The binder, an antibody Fv, covers a surface of an actinomycete NADPH-dependent FMN reductase-like domain-containing protein where a strand, helices and neighbouring loops meet. Small hydrophobic side chains lie there among several acidic ones.

Target sequence: MVTAVVVGNPKPASRTLTAATHVARKLTGNEPDLVVDIATLGPRVLDWSDAEVTQLVEAVGAADLVIVASPTYKGTYTGLLKVFLDRFAGGTGLRGLAVPLLLGASPAHSLAPELTLRPVLTELGATVPGRGLYVIDRDHEDPEAYAAWLAATRPLVERVAGVNA

Starting binder: VH: QVQLVQSGAEVKKPGASVKVSCKASGYFVKFFYINWVRQAPRQGLEWMGMISLKDGKTRYAQKFKDRVTMTRDTSTSTVYMELSSLRSEDTAVYYCARLLTPGVVYSLDYWGQGTLVTVSS VL: DIVMTQTPLSLSVTPGQPASISCRSSESLLYYPGLNDLYWYLHKPGQPPQLLIYLAEFRYSGVPDRFSGSGSGTDFTLKISRVEAEDVGVYYCMQGKKHPLTFGGGTKVEIK

The two are predicted to dock like this:
């Protein structure tokens, strides 16, 4: 299963990247094949003529599974993530499964990935298995933060992998 | 998992050419830029150029641009680096290495095993 | 071309002791605030080079936390907090900001 991780944290190598990579490993048993830490692109993410950013968009769009992750800012994903997601064609830009993942400080935003990020990923053409995942950021290294969600979601992802194999 | 597998060692005479292959396997292979980096005996690493597996576009270091040609075969996910007009100072181990996008997180993160090219009279 | 200068040329280190390698570029590698297009590689005997640190300060996946990178602009440092036998090899910095990509001259690390 070809797997990508996309992270919209404004600082590279964030807790958000750690969490997204962990989710990819737990869903697939393997390291992600492609990691896009959007902050490392700097201003190039705004340049629609940049060929290398366009190639990243195409590569992510071709993945069987993409973990799309962000910290929770103002109750939703970051503007940085949205700038990158705006590069994808509607309806066809994401061709496989997508997992919305947000990290935040407060349980008050626990529905943010489901209510704010899933609709964008669906608009881009992705199938979102199960519900979006919310992780309290200080717990991002605690396996219990993921356990119930993985139990519900991994069977759905494995079923798709079995069909595509 | 990404793998880059190179062709075997070669011995050449001055003035000849050598063509080294690098077969890429794994996911996203069509989006790779394959870079060629060499190391002469007791010397450091030297970048020679790169080629896109997607569209075949190349970029060569100025030092090599008149002697190097890089090509690809998309059906086998293989790139070739040909160095002509060989000199004794071209004796080196030649590596291919993956770049997914220039200036992004994983510059040259997967490397082939290396190909020794010996140029001697 | 951006010239990359490494010091020292070699280090002989007692196991468990720290090591520090400097890399200086002829031009700033800063391409965006806080982002430097600088990489560290380890070339072990008999193996291809392996990526250790990307963008000056971030550890590549699977790299032990005893490796750390720092610096900005033109001056960069790789530190190994406690050198182990598996760390033997030649360390290279590389800049990715401009073509051609260029490497430092290398720093050989040995155990004494």

Numbering is sequential along each chain. Binder residues are labelled heavy or light, and all others belong to the target. Every structure and outcome here is computed, with no assay behind it.

At the start, heavy F28 lies against target V2, D33, L34 and A59, and heavy K54 forms a salt bridge with E58. Heavy CDR3 reaches R44, E52 and L56, while the light chain covers P12, A13 and the stretch from T40 to P43. This design is the first reference, and any candidate that improves on the reference replaces it.

## Candidate 1

With heavy F28M, light L35H and light S61Y, the design is predicted to bind far worse. It cannot be placed reliably, so its new contacts are unknown. The changes remove an aromatic ring from the V2 and L34 patch, put a polar ring where leucine met P12 and T40, and add bulk near E31. Any of them could be responsible.

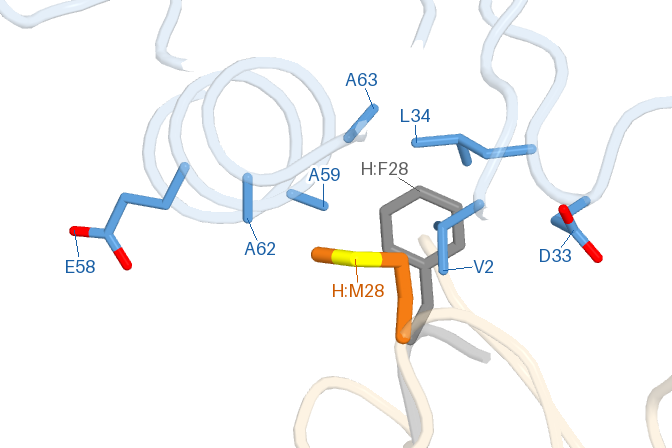
Heavy F28M laid onto the reference pose near target V2, D33, L34 and A59, with the old side chain gray, the new one orange and target residues blue. These views use one predicted model apiece and draw its polar contacts as dashes; the text follows the consensus of the predictions, so the two can differ.

## Candidate 2

Heavy L100E, heavy Y106E and light L35V are predicted to impair binding severely. Again no dependable pose emerges. The two heavy residues had grazed L34 and V35, so glutamates may be costly beside that hydrophobic strand and the acidic D33. The valine also shortens the side chain that reached P12 and T40.

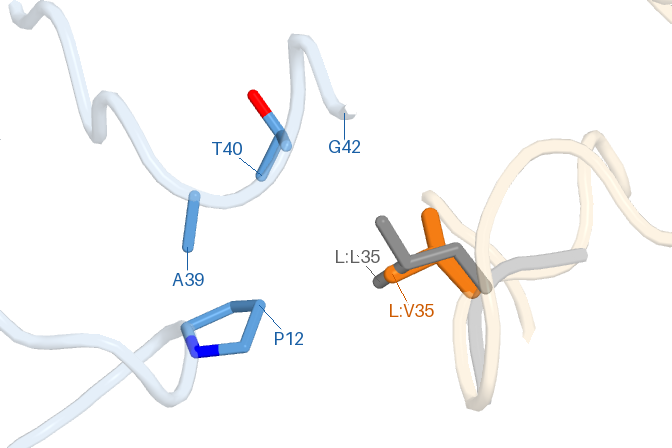
Light L35V laid onto the reference pose, with target P12, A39, T40 and G42.

## Candidate 3

The predicted effect of heavy Y33R, light Y32L and light Y54F is negative. The arginine gains a salt bridge to E52, but heavy T101 loses its contact there. Light L32 keeps G42 and gives up P43, light F54 loses a faint touch on A13, and light L55 leaves T40. One new charge pair apparently does not repay the lost packing.

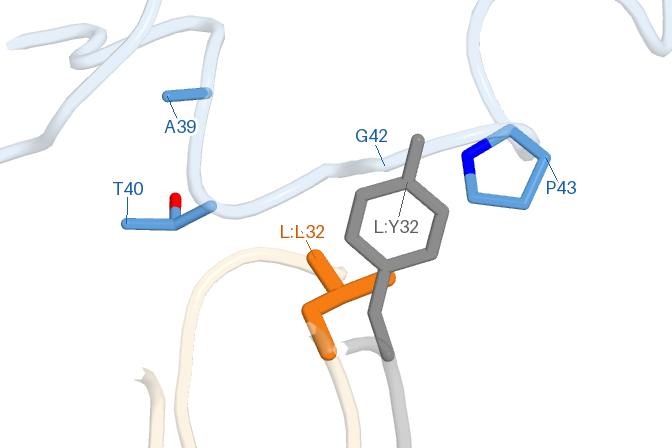
Light Y32L beside target T40, G42 and P43.

## Candidate 4

Heavy F28M, heavy V105L and light Y31T make the modelled interaction much weaker. The pose is too uncertain to read. In the reference, light Y31 hydrogen-bonds to the T40 backbone, a distance threonine probably cannot span. The heavy changes also alter side chains facing the L34 patch and D37, so the cause remains open.

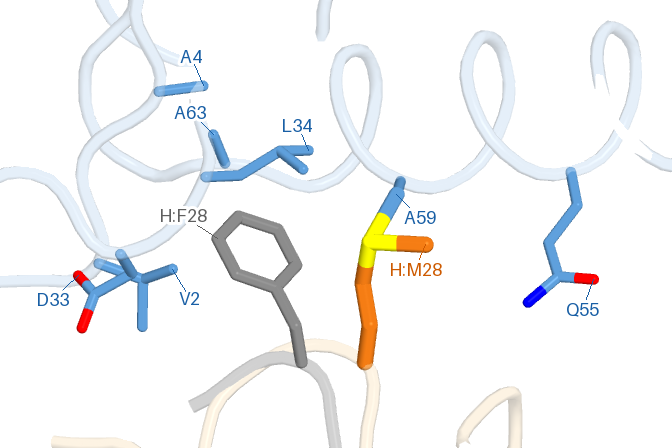
Heavy F28M among target V2, D33, L34, A59 and A63.

## Candidate 5

Heavy V104L alone leaves predicted binding about the same. Valine rested against L56, whereas leucine rests against L41. This looks like an even trade of hydrophobic contacts, and the change is not kept.

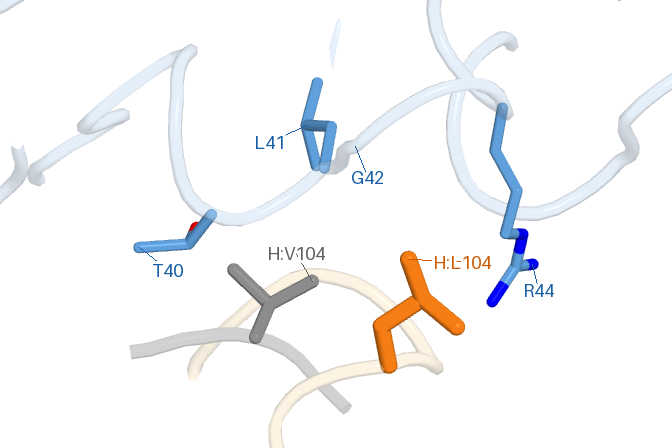
Heavy V104L near target T40, L41 and R44, with the old binder laid onto the new pose.

## Candidate 6

Heavy P102L is predicted to improve binding. Proline lay against E52 and made a backbone hydrogen bond to R44. Leucine instead settles against L34 and L56, and heavy T101 lets go of E52. Covering two target leucines with a flexible nonpolar side chain seems worth more than the contacts with charged residues that it replaces. This candidate becomes the reference.

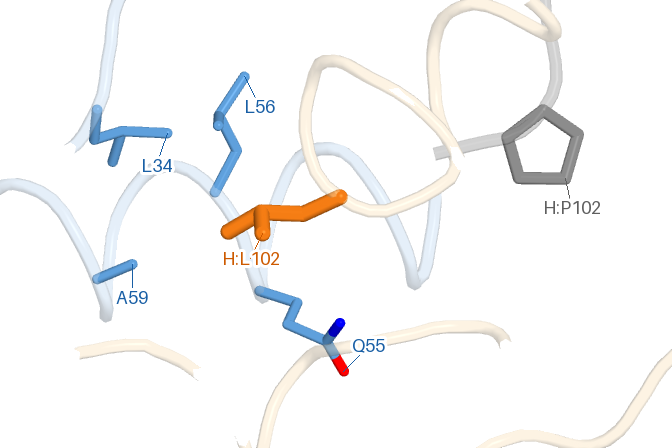
Heavy P102L near target L34, Q55, L56 and A59, with the old binder laid onto the new pose.

## Candidate 7

Adding heavy K54W, heavy V104W and light F58Y weakens the modelled interaction. Heavy W54 lies on Q55, and the salt bridge to E58 is gone. Heavy position 104, which meets L41 and E52 in the current reference, now spreads over T40, L41 and L56. Light Y58 keeps P12 and A13. The lost charge pair is a plausible cause, though it is not tested alone.

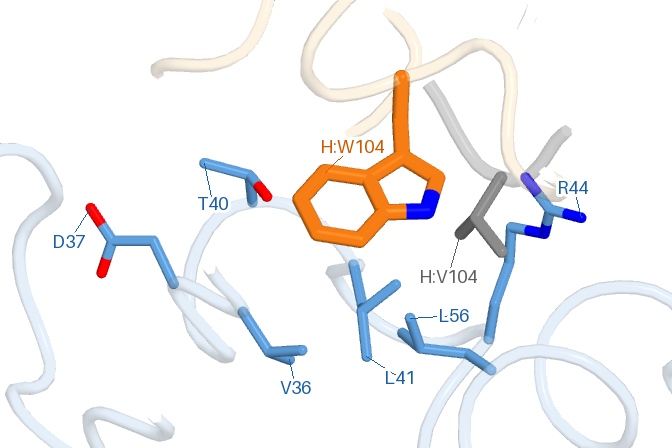
Heavy V104W near target T40, L41 and L56, with the old binder laid onto the new pose.

## Candidate 8

The design carrying heavy F31Y, heavy V104I and heavy D109A is predicted to bind better. Heavy Y31 keeps the contacts with E58 and A59, heavy I104 leaves L41 and E52 and only brushes V35, and heavy position 109 has no stable contact before or after.

These local contacts do not explain the gain. Elsewhere, however, heavy F28 adds A63 and heavy F32 adds L34, suggesting that the changes together seat heavy CDR1 more fully on the hydrophobic patch. All three join heavy P102L in the new reference.

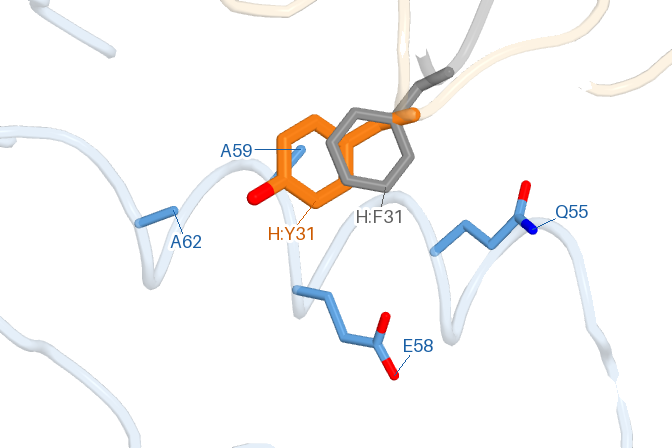
Heavy F31Y beside target Q55, E58, A59 and A62.

## Candidate 9

For heavy S107T, light L35I and light E57S, the predicted effect is strongly negative. Little happens at the changed sites: heavy T107 still skims the strand, light I35 retains P12 and T40, and light position 57 stays off the target. Further away, heavy F32 loses L56 and A59, heavy Y106 moves from V35 to L34 and L56, and heavy V105 gains T40. This rearrangement of the hydrophobic centre may account for the loss.

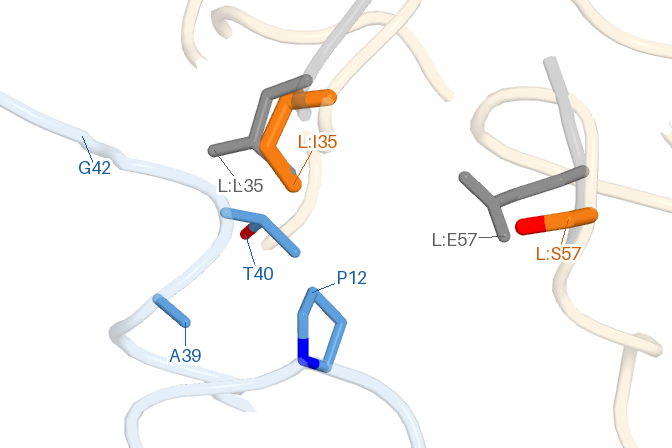
Light L35I and light E57S, with target P12, A39, T40 and G42.

## Candidate 10

Heavy S107T and light L35I, now with light N36Y, are predicted to impair binding. Heavy T107 trades faint strand contacts for P32, light I35 keeps P12 but loses T40, and light Y36 finds no lasting partner. Light Y31 moves its hydrogen bond from the backbone of T40 to that of L41 and gains P43 and R44. Meanwhile heavy F28 loses A63 and heavy F32 loses A59, so both chains seem less well seated.

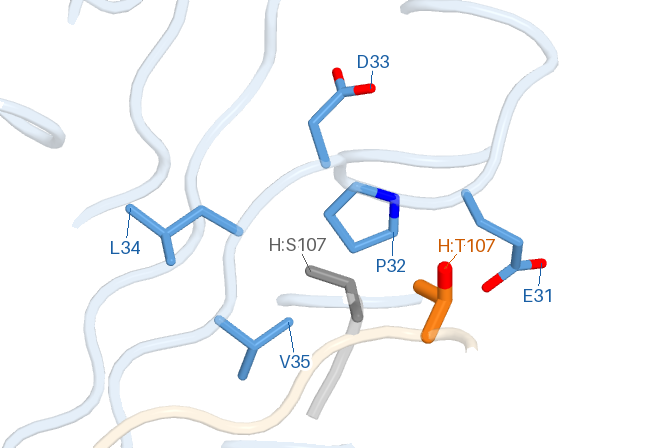
Heavy S107T beside target P32, D33, L34 and V35.

## Candidate 11

When heavy S107T and light L35I come with light K97L, the modelled interaction gets weaker. The threonine gains a hydrogen bond to the D33 backbone, and light position 97 remains out of contact. Light I35 only grazes P12, A39 and T40, while light Y31 gains P43 but loses its bond to T40. Isoleucine branches closer to the backbone than leucine and may fit less well here, although these candidates cannot separate it from heavy S107T.

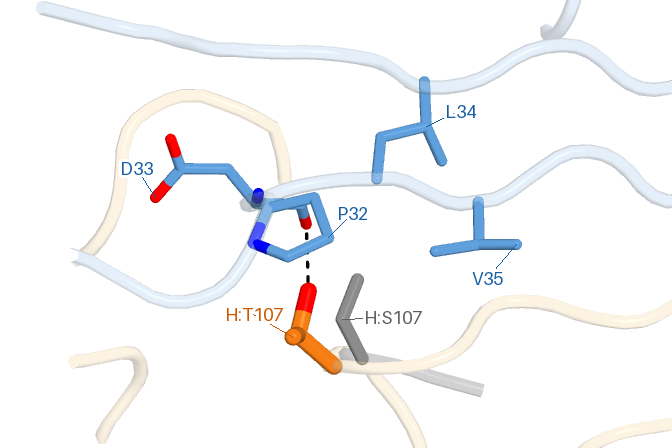
Heavy S107T with the target segment from P32 to V35.

## Candidate 12

Light P33G, light L35I and light F58L give a design predicted to bind worse. Light I35 loses P12 and scarcely reaches A39 and T40, and light L58 keeps P12 without A13. Light position 33 has no steady contact either way, but glycine may loosen the loop. Light Y31 again switches its hydrogen bond to L41. Every candidate containing light L35I has fared worse, which casts suspicion on it without isolating it.

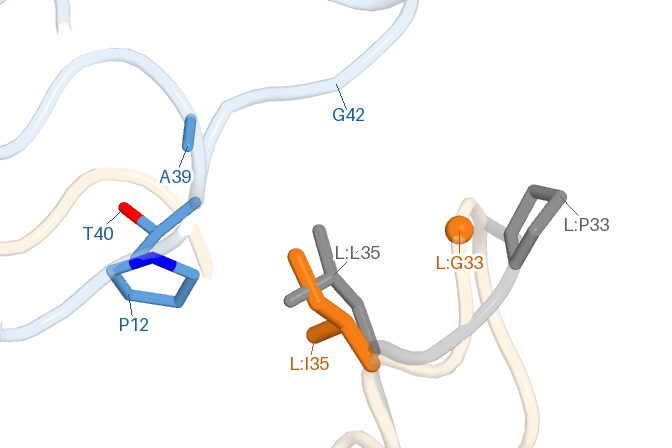
Light L35I and light P33G near target P12, A39, T40 and G42.

## Candidate 13

Heavy F28P on its own has a negative predicted effect. Phenylalanine spanned V2, D33, L34, A59 and A63, whereas proline makes only glancing contact with D33, L34 and A59. Heavy Y31 picks up A62, evidently too little to compensate. The broad patch probably needs the larger ring, and proline may also constrain the loop.

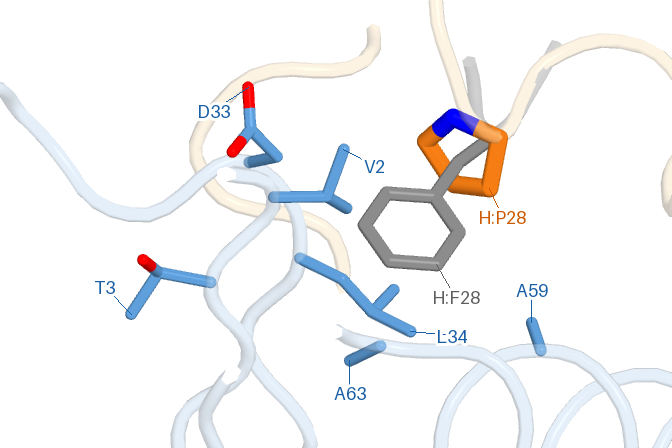
Heavy F28P among target V2, D33, L34, A59 and A63.

## Candidate 14

The single change light Y31H is predicted to impair binding greatly. Tyrosine both leaned on T40 and hydrogen-bonded to its backbone, while histidine holds no stable contact. The pose shifts: heavy F32 loses L56 and A59, and heavy Y106 loses V35. New heavy CDR3 contacts with V35, T40 and R44 do not make up for this. Histidine can form hydrogen bonds but is shorter, so the reach of the tyrosine hydroxyl likely helps position the whole Fv.

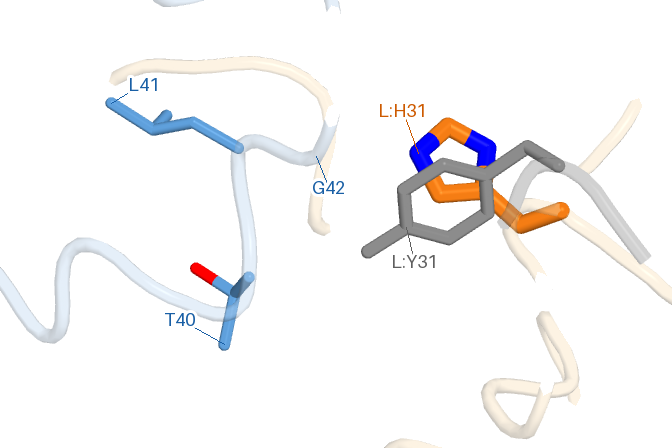
Light Y31H beside target T40, L41 and G42.

## What the target wants

The best design is candidate 8, which carries heavy F31Y, P102L, V104I and D109A. It is predicted to bind far better than the start, and its interface is modelled with confidence.

Final binder: VH: QVQLVQSGAEVKKPGASVKVSCKASGYFVKYFYINWVRQAPRQGLEWMGMISLKDGKTRYAQKFKDRVTMTRDTSTSTVYMELSSLRSEDTAVYYCARLLTLGIVYSLAYWGQGTLVTVSS VL: DIVMTQTPLSLSVTPGQPASISCRSSESLLYYPGLNDLYWYLHKPGQPPQLLIYLAEFRYSGVPDRFSGSGSGTDFTLKISRVEAEDVGVYYCMQGKKHPLTFGGGTKVEIK

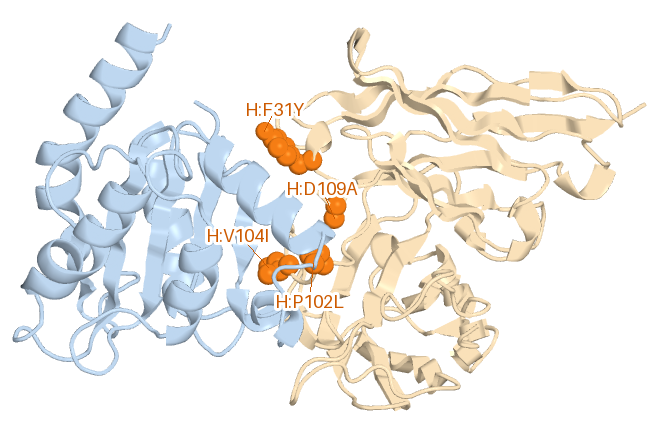
The whole final complex, with the target pale blue, the binder pale orange and side chains that differ from the start as orange spheres.

The predictions favor broad nonpolar coverage of target V2, L34, V35, L56, A59 and A63. Aromatic rings at heavy 27, 28, 31, 32 and 106 supply most of it, helped by heavy V105. Leucine is preferred to proline at heavy 102, although it is not among the main contacts of the final model. Heavy 104 tolerates several aliphatic side chains.

On the light chain, the predictions favor tyrosine at 31, bonded to the T40 backbone. Evidence from combined changes also supports keeping leucine at light 35 against P12 and T40, aromatic rings at light 32 and 58, and a positive charge at heavy 54 opposite E58.

The clearest changes to avoid are proline at heavy 28 and histidine at light 31. More tentatively, the predictions disfavor acidic side chains beside target L34 and V35, beta-branched residues at light 35, and new polar contacts gained at the expense of existing packing.